The site in this design run poses a problem of mixed charge. It lies on a PIN domain nuclease from Lentisphaerota, where acidic and basic side chains sit among polar groups and a small hydrophobic patch. A binder has to cover that surface while replacing the water it strips from charged groups. Structures and outcomes here are all computed, and no binding has been measured.

The target sequence: MILLDTCALLWLDSNRELFSIETLDLLNRYSDALAVSPVTFMEIGIKAKKGRLELPIAFDKWTDEICSQYSLTILPVTKSIAVYTAELPEIHRDPFDRIIIATAAINNMKIVTADKIFTEYKNIKVIW

The starting binder, a nanobody: EVQLVESGGGLVQAGGSLRLSCVASGITIINQKLAWYRQPPGNERDWVATINGDKTTYADSVKGRFTVSRDNAKNTLYLQMNSLEPEDTATYYCWDGQKNIWGQGTLVTVSS

A model of the two together, with the target as the first chain:
């Protein structure tokens, strides 16, 4: 199973040309094994409310569409993930991204992200 | 100029069928994420179906009754609607997800 960060999900949905050919091919091969953290939806909803992201339908309906369209597995923020998040080195300061990093580490998953700061964490495997 | 133009809407009895078309100009649809949305009278817009690459997906309310397809040679997106119900009454819009471009809509009315 492959974890997407917020940007990777948005690019998969609307800007697939921004992926390398190799990354897009990987996403197609794992098309039934894609996962996100619920904090990705919090981040998207906040951006949409601030007018920094335009969605085709109301945000709550859009989340249902996206989960169905990509067969997404939603990985909950467990106690173990929360503890891991708090203990992460202060390399990345964004709480949402730290939760996504912790989710990948606890679930032993590869993560698709364009954010090079993620590569500074030794316990996760980044794809881009 | 990039445009999407829907057609094929109309009045149909419950249990009937319609095929909607969305003709694109100014872009090719081959590599586009394309979708159908609908807006019932007095209600918010809802997702109907998406085609992205070779993958099609459907809202639960239309699954098994509606089929989205495309004809790359005609640069046209289709929505085949079978077993129509009065709750399918809406203005149907096609949408290009990469360009964020909407068609003008075509009205479908399903009478009981």
């Amino acid at each position: 199973m492959i974890l997407l960060d917020t940007c990777a999900l948005l690019w998969l949905d609307s800007n697939r040309e921004l992926f390398s050919i190799e990354t897009l091919d990987l996403l197609n091969r794992y098309s039934d094994a894609l996962a996100v953290s619920p904090v990705t939806f919090m981040e998207i909803g906040i951006k949409a409310k601030k007018g920094r992201l335009e969605l085709p339908i109301a945000f709550d309906k859009w989340t249902d569409e996206i989960c169905s369209q990509y067969s997404l597995t939603i990985l909950p923020v467990t106690k173990s993930i929360a503890v891991y998040t708090a203990e992460l080195p202060e390399i990345h300061r964004d709480p949402f991204d730290r939760i996504i990093i912790a989710t990948a580490a606890i679930n032993n998953m590869k993560i698709v992200t364009a954010d090079k700061i993620f590569t500074e964490y030794k316990n996760i495997k980044v794809i881009w | 100029e990039v445009q999407l133009v829907e057609s094929g809407g109309g009045l149909v009895q419950a249990g009937g069928s319609l095929r909607l078309s969305c003709v694109a100009s100014g872009i090719t649809i081959i590599n586009q994420k394309l979708a159908w949305y609908r807006q019932p009278p007095g209600n918010e817009r809802d997702w109907v179906a998406t085609i992205n690459g070779d993958k099609t997906t459907y809202a639960d309310s239309v699954k098994g009754r509606f089929t989205v397809s495309r004809d790359n040679a005609k640069n046209t997106l289709y929505l085949q609607m079978n077993s129509l119900e009065p709750e399918d009454t809406a203005t149907y819009y096609c949408w290009d997800g990469q360009k964020n471009i909407w068609g003008q809509g075509t009205l479908v009315t399903v009478s009981s």

Residues are numbered sequentially along each chain, with no antibody numbering scheme, and every swap is in the binder.

At the start, the binder's framework residues Tyr37, Arg45, Trp47 and Trp102, along with Trp95 in CDR3, cover the target's Pro56, Ile57, Glu65 and Ser68. Its three CDR loops add contacts with the target's Asp13, Glu54 and Gln69.

## Trial 1: positions 33 and 55

Relative to the starting design, Lys33Thr/Lys55Arg is predicted to bind far worse. The binder's Lys33, in CDR1, forms a salt bridge with the target's Asp13 and hydrogen-bonds to that residue's backbone and to Gln69. Threonine has neither the charge nor the reach to copy this. The variant yields no reliable pose, and the two swaps cannot be separated.

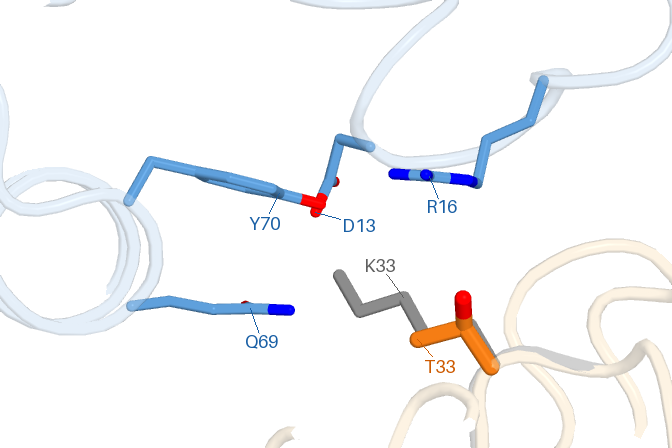
Lys33Thr laid onto the earlier pose near the target's Asp13 and Gln69, with the old side chain gray, the new one orange and target residues blue. These views use one predicted model apiece and draw its polar contacts as dashes; some don't hold up in repeat predictions, and the text doesn't count them.

## Trial 2: positions 55 and 57

Against the starting design, Lys55Gln/Thr57Gln loses heavily on predicted affinity. Both CDR2 residues originally meet the target's Gln69, Lys55 by a hydrogen bond to its backbone and Thr57 by packing. Glutamines remove a charge at one position and add length at the other. Either might matter, but the model cannot place the variant with confidence.

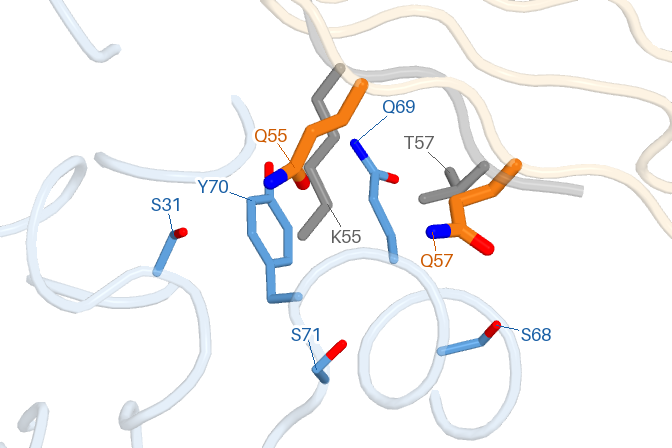
Lys55Gln/Thr57Gln beside the target's Ser68, Gln69 and Tyr70.

## Trial 3: positions 33 and 97

When Lys33Leu/Gly97His is applied, contact with the target is expected to weaken sharply. Leucine cannot pair with the target's Asp13, and histidine puts a ring in CDR3 where glycine only grazed the target's Ser14. With no trustworthy pose, lost charge and crowding both remain possible causes.

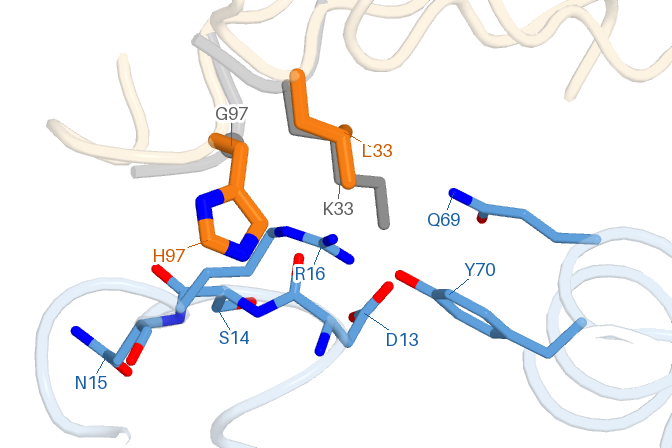
Lys33Leu/Gly97His laid onto the earlier pose near the target's Asp13, Ser14 and Gln69.

## Trial 4: positions 52 and 58

Asn52Lys/Tyr58Trp is predicted to bind much worse than the starting design. In CDR2, Asn52 lightly touches the target's Leu12, Arg16, Gln69 and Tyr70, while Tyr58 brushes its Ser68. Lysine might be repelled by that arginine, or tryptophan might be too large, but no dependable pose emerges to settle it.

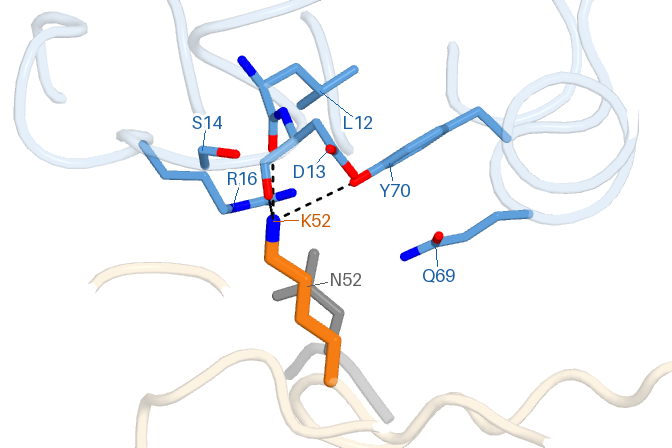
Asn52Lys near the target's Leu12, Arg16 and Tyr70.

## Trial 5: position 33

Against the starting design, Lys33Val loses badly on predicted affinity. Valine can make none of the lysine's polar contacts with the target's Asp13 and Gln69, and again the pose is uncertain. This single swap suggests that losing Lys33 could by itself account for trials 1 and 3.

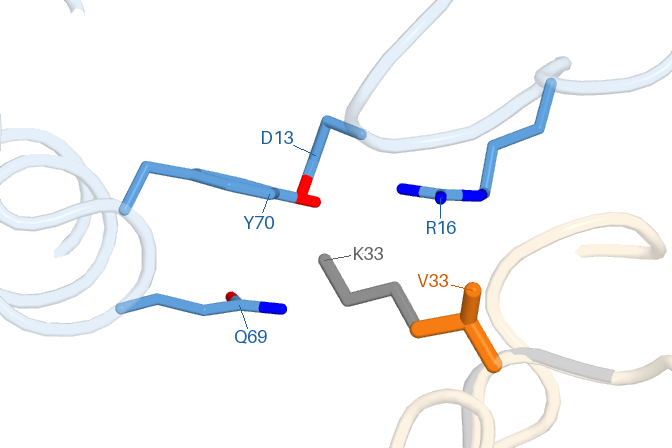
Lys33Val laid onto the earlier pose near the target's Asp13 and Gln69.

## Trial 6: position 100

With Asn100Lys, contact with the target is expected to strengthen greatly, and this becomes the best design so far. In CDR3, the asparagine's hydrogen bond to the target's Glu54 gives way to glancing lysine contacts with Glu54 and Ser14. The binder's Gln98 also settles against that serine. These contacts hardly explain so large a gain, though longer-range attraction to the glutamate may contribute.

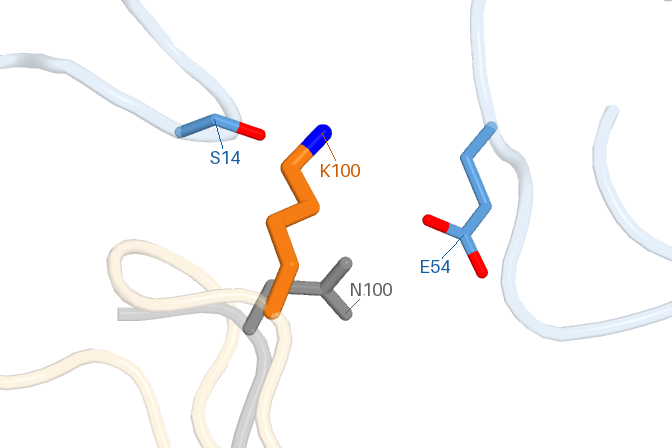
Asn100Lys near the target's Ser14 and Glu54.

## Trial 7: position 50

Relative to the best design so far, Thr50Lys is modelled to bind far worse. Threonine in CDR2 simply rests on the target's Gln69, whereas lysine also hydrogen-bonds to it and forms salt bridges with Asp13 and Glu65. The framework pays for this: the binder's Tyr37 and Trp47 each lose a contact with the target's Glu65, and Arg45 loses its bond to the target's Pro56 backbone. The longer side chain seems to disturb the surrounding fit.

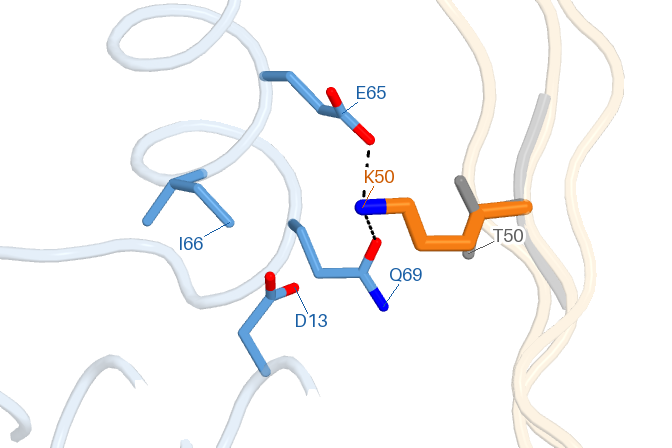
Thr50Lys among the target's Asp13, Glu65 and Gln69.

## Trial 8: positions 33 and 58

The Lys33Glu/Tyr58Leu variant falls far behind the best design so far on predicted affinity. Glutamate keeps a hydrogen bond to the target's Gln69 but puts negative charge beside Asp13, the likeliest source of trouble. Leu58, like the tyrosine, only brushes the target's Ser68, and the binder's Lys55 loses its backbone bond to Gln69.

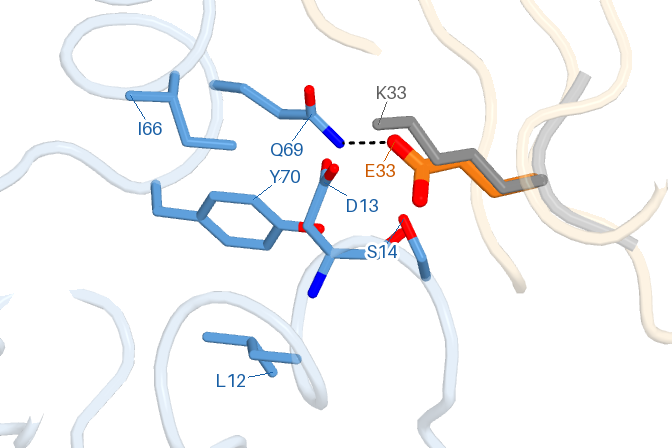
Lys33Glu near the target's Asp13 and Gln69.

## Trial 9: positions 33 and 57

When Lys33Ile/Thr57Val is applied, contact with the target is expected to weaken. Isoleucine packs against the target's Arg16 but gives up the links to Asp13 and Gln69. Valine, close to threonine in shape, still lies on the target's Gln69 and adds Ser68. The extra packing apparently cannot replace the salt bridge.

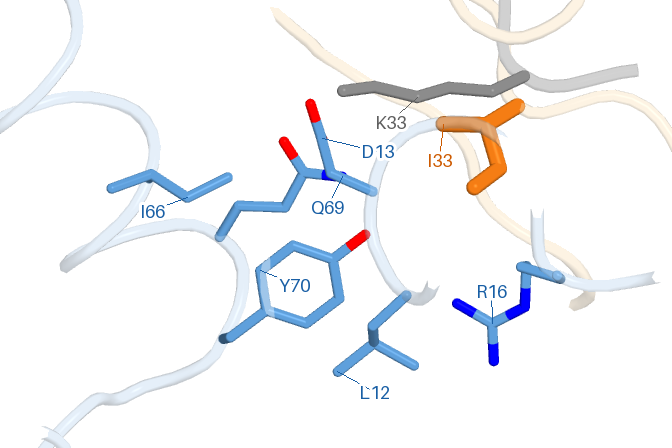
Lys33Ile near the target's Asp13, Arg16 and Gln69.

## Trial 10: positions 57 and 58

Thr57Val/Tyr58Ile is predicted to bind about the same as the best design so far, and is not kept. Valine preserves the packing on the target's Gln69. Ile58 makes no lasting contact, and the binder's Trp47 drops its hydrogen bond to the target's Glu65. Neither the threonine hydroxyl nor the tyrosine ring looks essential, which points to Lys33Ile as the problem in trial 9.

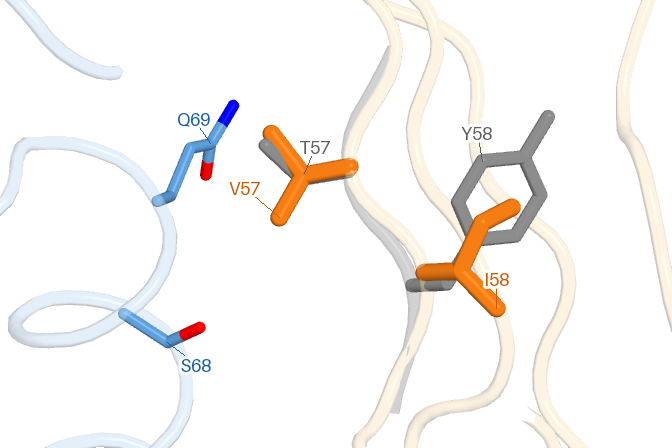
Thr57Val/Tyr58Ile beside the target's Ser68 and Gln69.

## Trial 11: positions 52 and 97

Against the best design so far, Asn52Leu/Gly97Ser wins on predicted affinity, and both swaps carry forward. Two glancing contacts become definite ones: leucine packs on the target's Arg16, whose stem is hydrocarbon, and serine hydrogen-bonds to the backbone of its Asp13. The binder's Lys33 also gains a bond to the target's Tyr70. Either swap, or both, could be responsible.

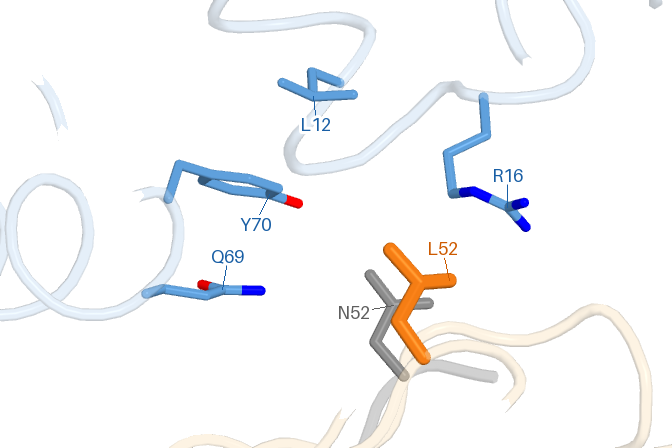
Asn52Leu near the target's Leu12, Arg16 and Tyr70.

## Trial 12: positions 52 and 97

With Leu52Gln/Ser97Glu, contact with the target is expected to weaken considerably. Glutamine keeps the packing on the target's Arg16 and adds hydrogen bonds to it and Tyr70. Glutamate bonds to the target's Ser14, but trades serine's backbone bond for a like charge near Asp13. As in trial 8, repulsion there may outweigh the hydrogen bonds.

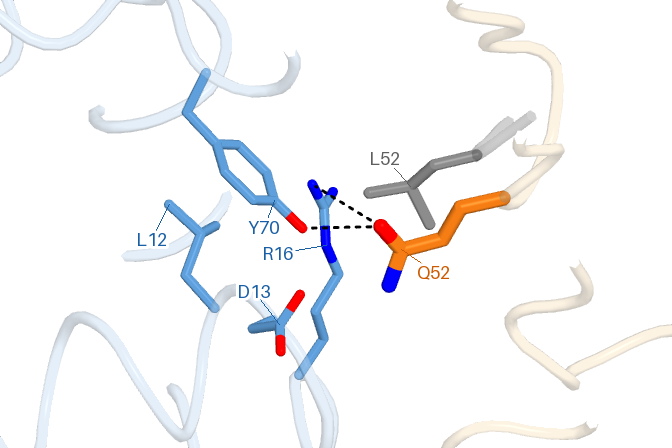
Leu52Gln near the target's Arg16 and Tyr70.

## Trial 13: position 55

Relative to the best design so far, Lys55Arg is modelled to bind about the same. Arginine retains the positive charge and the hydrogen bond to the backbone of the target's Gln69. Lysine stays, and the result further implicates Lys33Thr in trial 1.

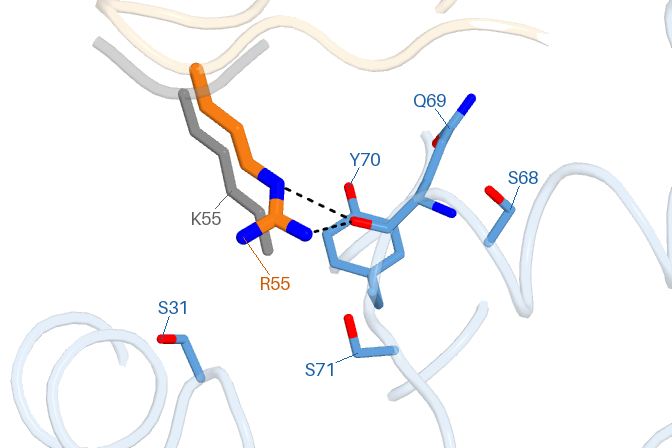
Lys55Arg near the target's Gln69 and Ser71.

## Trial 14: positions 50 and 100

Against the best design so far, Thr50Tyr/Lys100Leu loses by a wide margin on predicted affinity. Tyrosine brings bulk to the spot where threonine meets the target's Gln69, and leucine removes the positive charge near the target's Glu54. Earlier trials make both plausible liabilities, but there is no convincing pose to inspect.

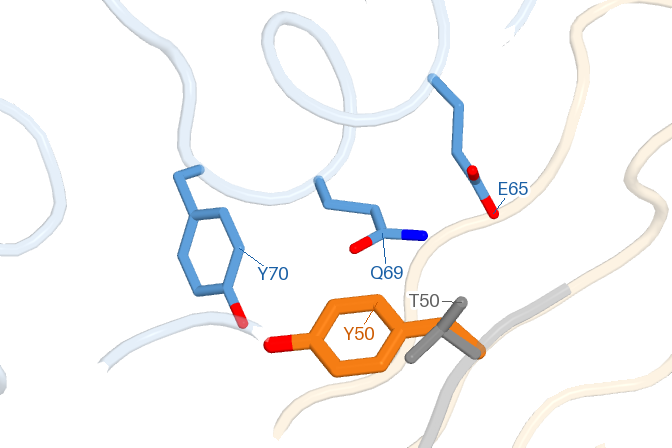
Thr50Tyr near the target's Glu65, Gln69 and Tyr70.

## Trial 15: positions 33 and 95

When Lys33Arg/Trp95Ser is applied, contact with the target is expected to weaken. Arginine bridges the target's Asp13 and Glu65 but lacks lysine's hydrogen bonds to Gln69, Tyr70 and the Asp13 backbone. Serine abandons the tryptophan's packing on the target's Pro56. The binder's Thr57 gains a bond to Gln69, seemingly too little to compensate.

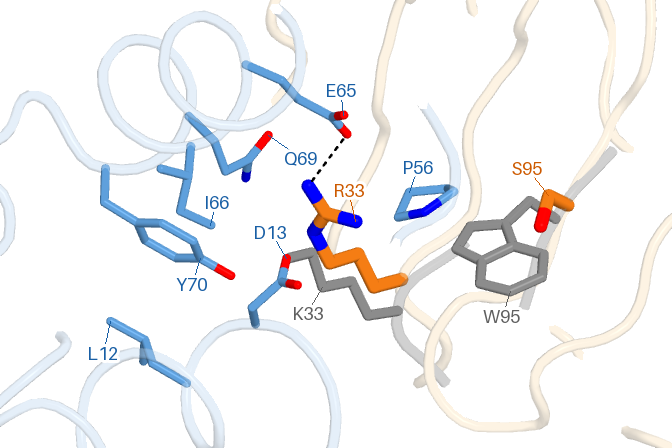
Lys33Arg/Trp95Ser with the target's Asp13, Pro56 and Glu65.

## Trial 16: positions 33 and 100

Lys33Arg/Lys100His is predicted to bind worse than the best design so far. Arginine again pairs with both target acids and sheds the lysine's hydrogen bonds. Histidine bonds to the backbone of the target's Glu54 but is mostly uncharged. Two setbacks with arginine hint that charge alone is not enough at position 33, although neither trial isolates it.

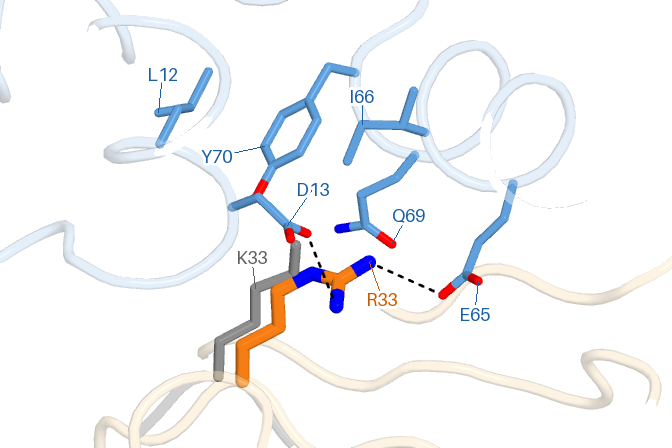
Lys33Arg near the target's Asp13, Glu65 and Gln69.

## Trial 17: positions 50 and 58

The Thr50Arg/Tyr58Phe variant trails the best design so far by a long way on predicted affinity. Arginine adds a hydrogen bond to the target's Gln69, but Phe58 makes no persistent contact and the binder's Trp47 comes away from the target's Ser68. Since position 58 tolerated change in trial 10, bulk at 50 is the likelier cause.

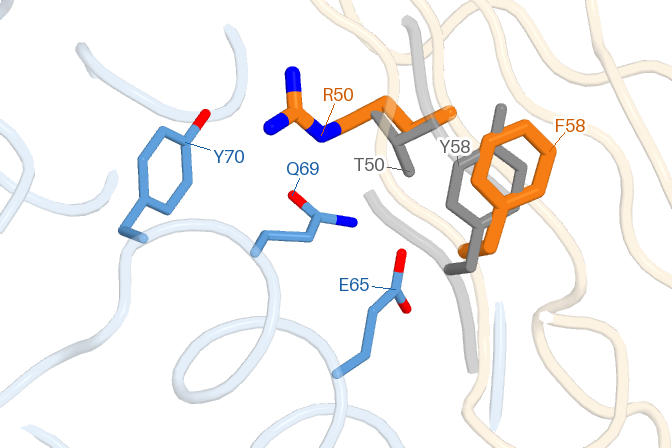
Thr50Arg/Tyr58Phe near the target's Glu65, Gln69 and Tyr70.

## Trial 18: positions 28 and 98

With Thr28Ile/Gln98His, contact with the target is expected to stay about as strong, and the pair is not kept. Position 28 in CDR1 has no stable contact either way. In CDR3, glutamine only skims the target's Ser14 and Glu17, whereas histidine packs on Asn15 and Glu17 and hydrogen-bonds to the latter. The binder's Ser97 and Lys100 gain bonds to the target's Ser14, while Lys33 loses those to Tyr70 and the Asp13 backbone. The changes may simply cancel.

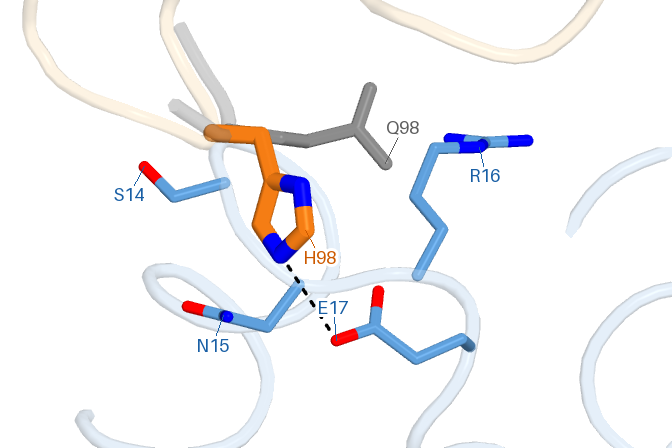
Gln98His near the target's Ser14, Asn15 and Glu17.

## Trial 19: positions 53 and 98

Relative to the best design so far, Gly53Glu/Gln98His is predicted to bind better, and both swaps are kept. Glutamate gives a previously idle CDR2 position a salt bridge to the target's Arg16, while histidine repeats its contacts from trial 18. The binder's Lys33 loses the same two hydrogen bonds but gains a salt bridge to the target's Glu65 and packing on Gln69. Leu52 now also reaches the target's Tyr70. The comparison with trial 18 suggests that Glu53 matters, though it is never tried alone.

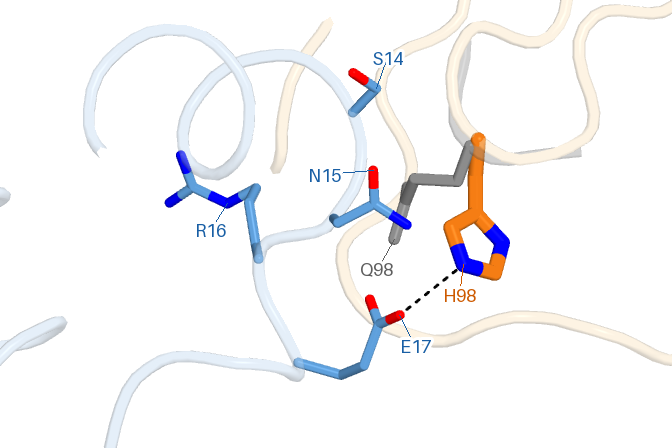
Gln98His near the target's Asn15, Arg16 and Glu17.

## What this target wants

The best design overall comes from trial 19 and carries Asn52Leu/Gly53Glu/Gly97Ser/Gln98His/Asn100Lys. It is modelled with a confident interface and predicted to bind far better than the start.

Its sequence: EVQLVESGGGLVQAGGSLRLSCVASGITIINQKLAWYRQPPGNERDWVATILEDKTTYADSVKGRFTVSRDNAKNTLYLQMNSLEPEDTATYYCWDSHKKIWGQGTLVTVSS

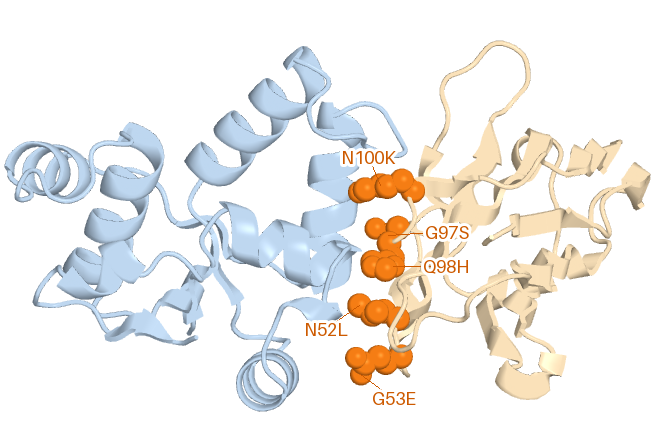
The final complex, with the target pale blue, the binder pale orange and the side chains that differ from the start as orange spheres.

The predictions favor charge matched position by position. The binder's Lys33 is central, pairing with the target's Asp13 and Glu65 and hydrogen-bonding to Gln69. Lysine is also preferred at 100, near the target's Glu54. Opposite the target's Arg16, the favored pair is a hydrophobic Leu52 and an acidic Glu53. A small hydrogen-bonding Ser97 suits the target's Asp13 backbone, and His98 fits against its Asn15 and Glu17, with no clear benefit of its own.

Beneath these contacts, the binder's Tyr37, Trp47, Trp95 and Trp102 supply aromatic packing across the target's Pro56, Ile57 and Glu65. Arg45 bonds to the target's Pro56 backbone, and Glu44 and Asp46 pair with its Lys61. Of these, only Trp95 is ever swapped, so their importance is inferred mainly from the model. Around the target's Gln69, the predictions favor compact side chains at binder positions 50 and 57 and either lysine or arginine at 55. Position 58 appears more forgiving.

The predictions argue against replacing Lys33, putting an acid near the target's Asp13, or placing a long or bulky side chain at 50. Even new salt bridges can lower predicted affinity when they come at the expense of the surrounding fit.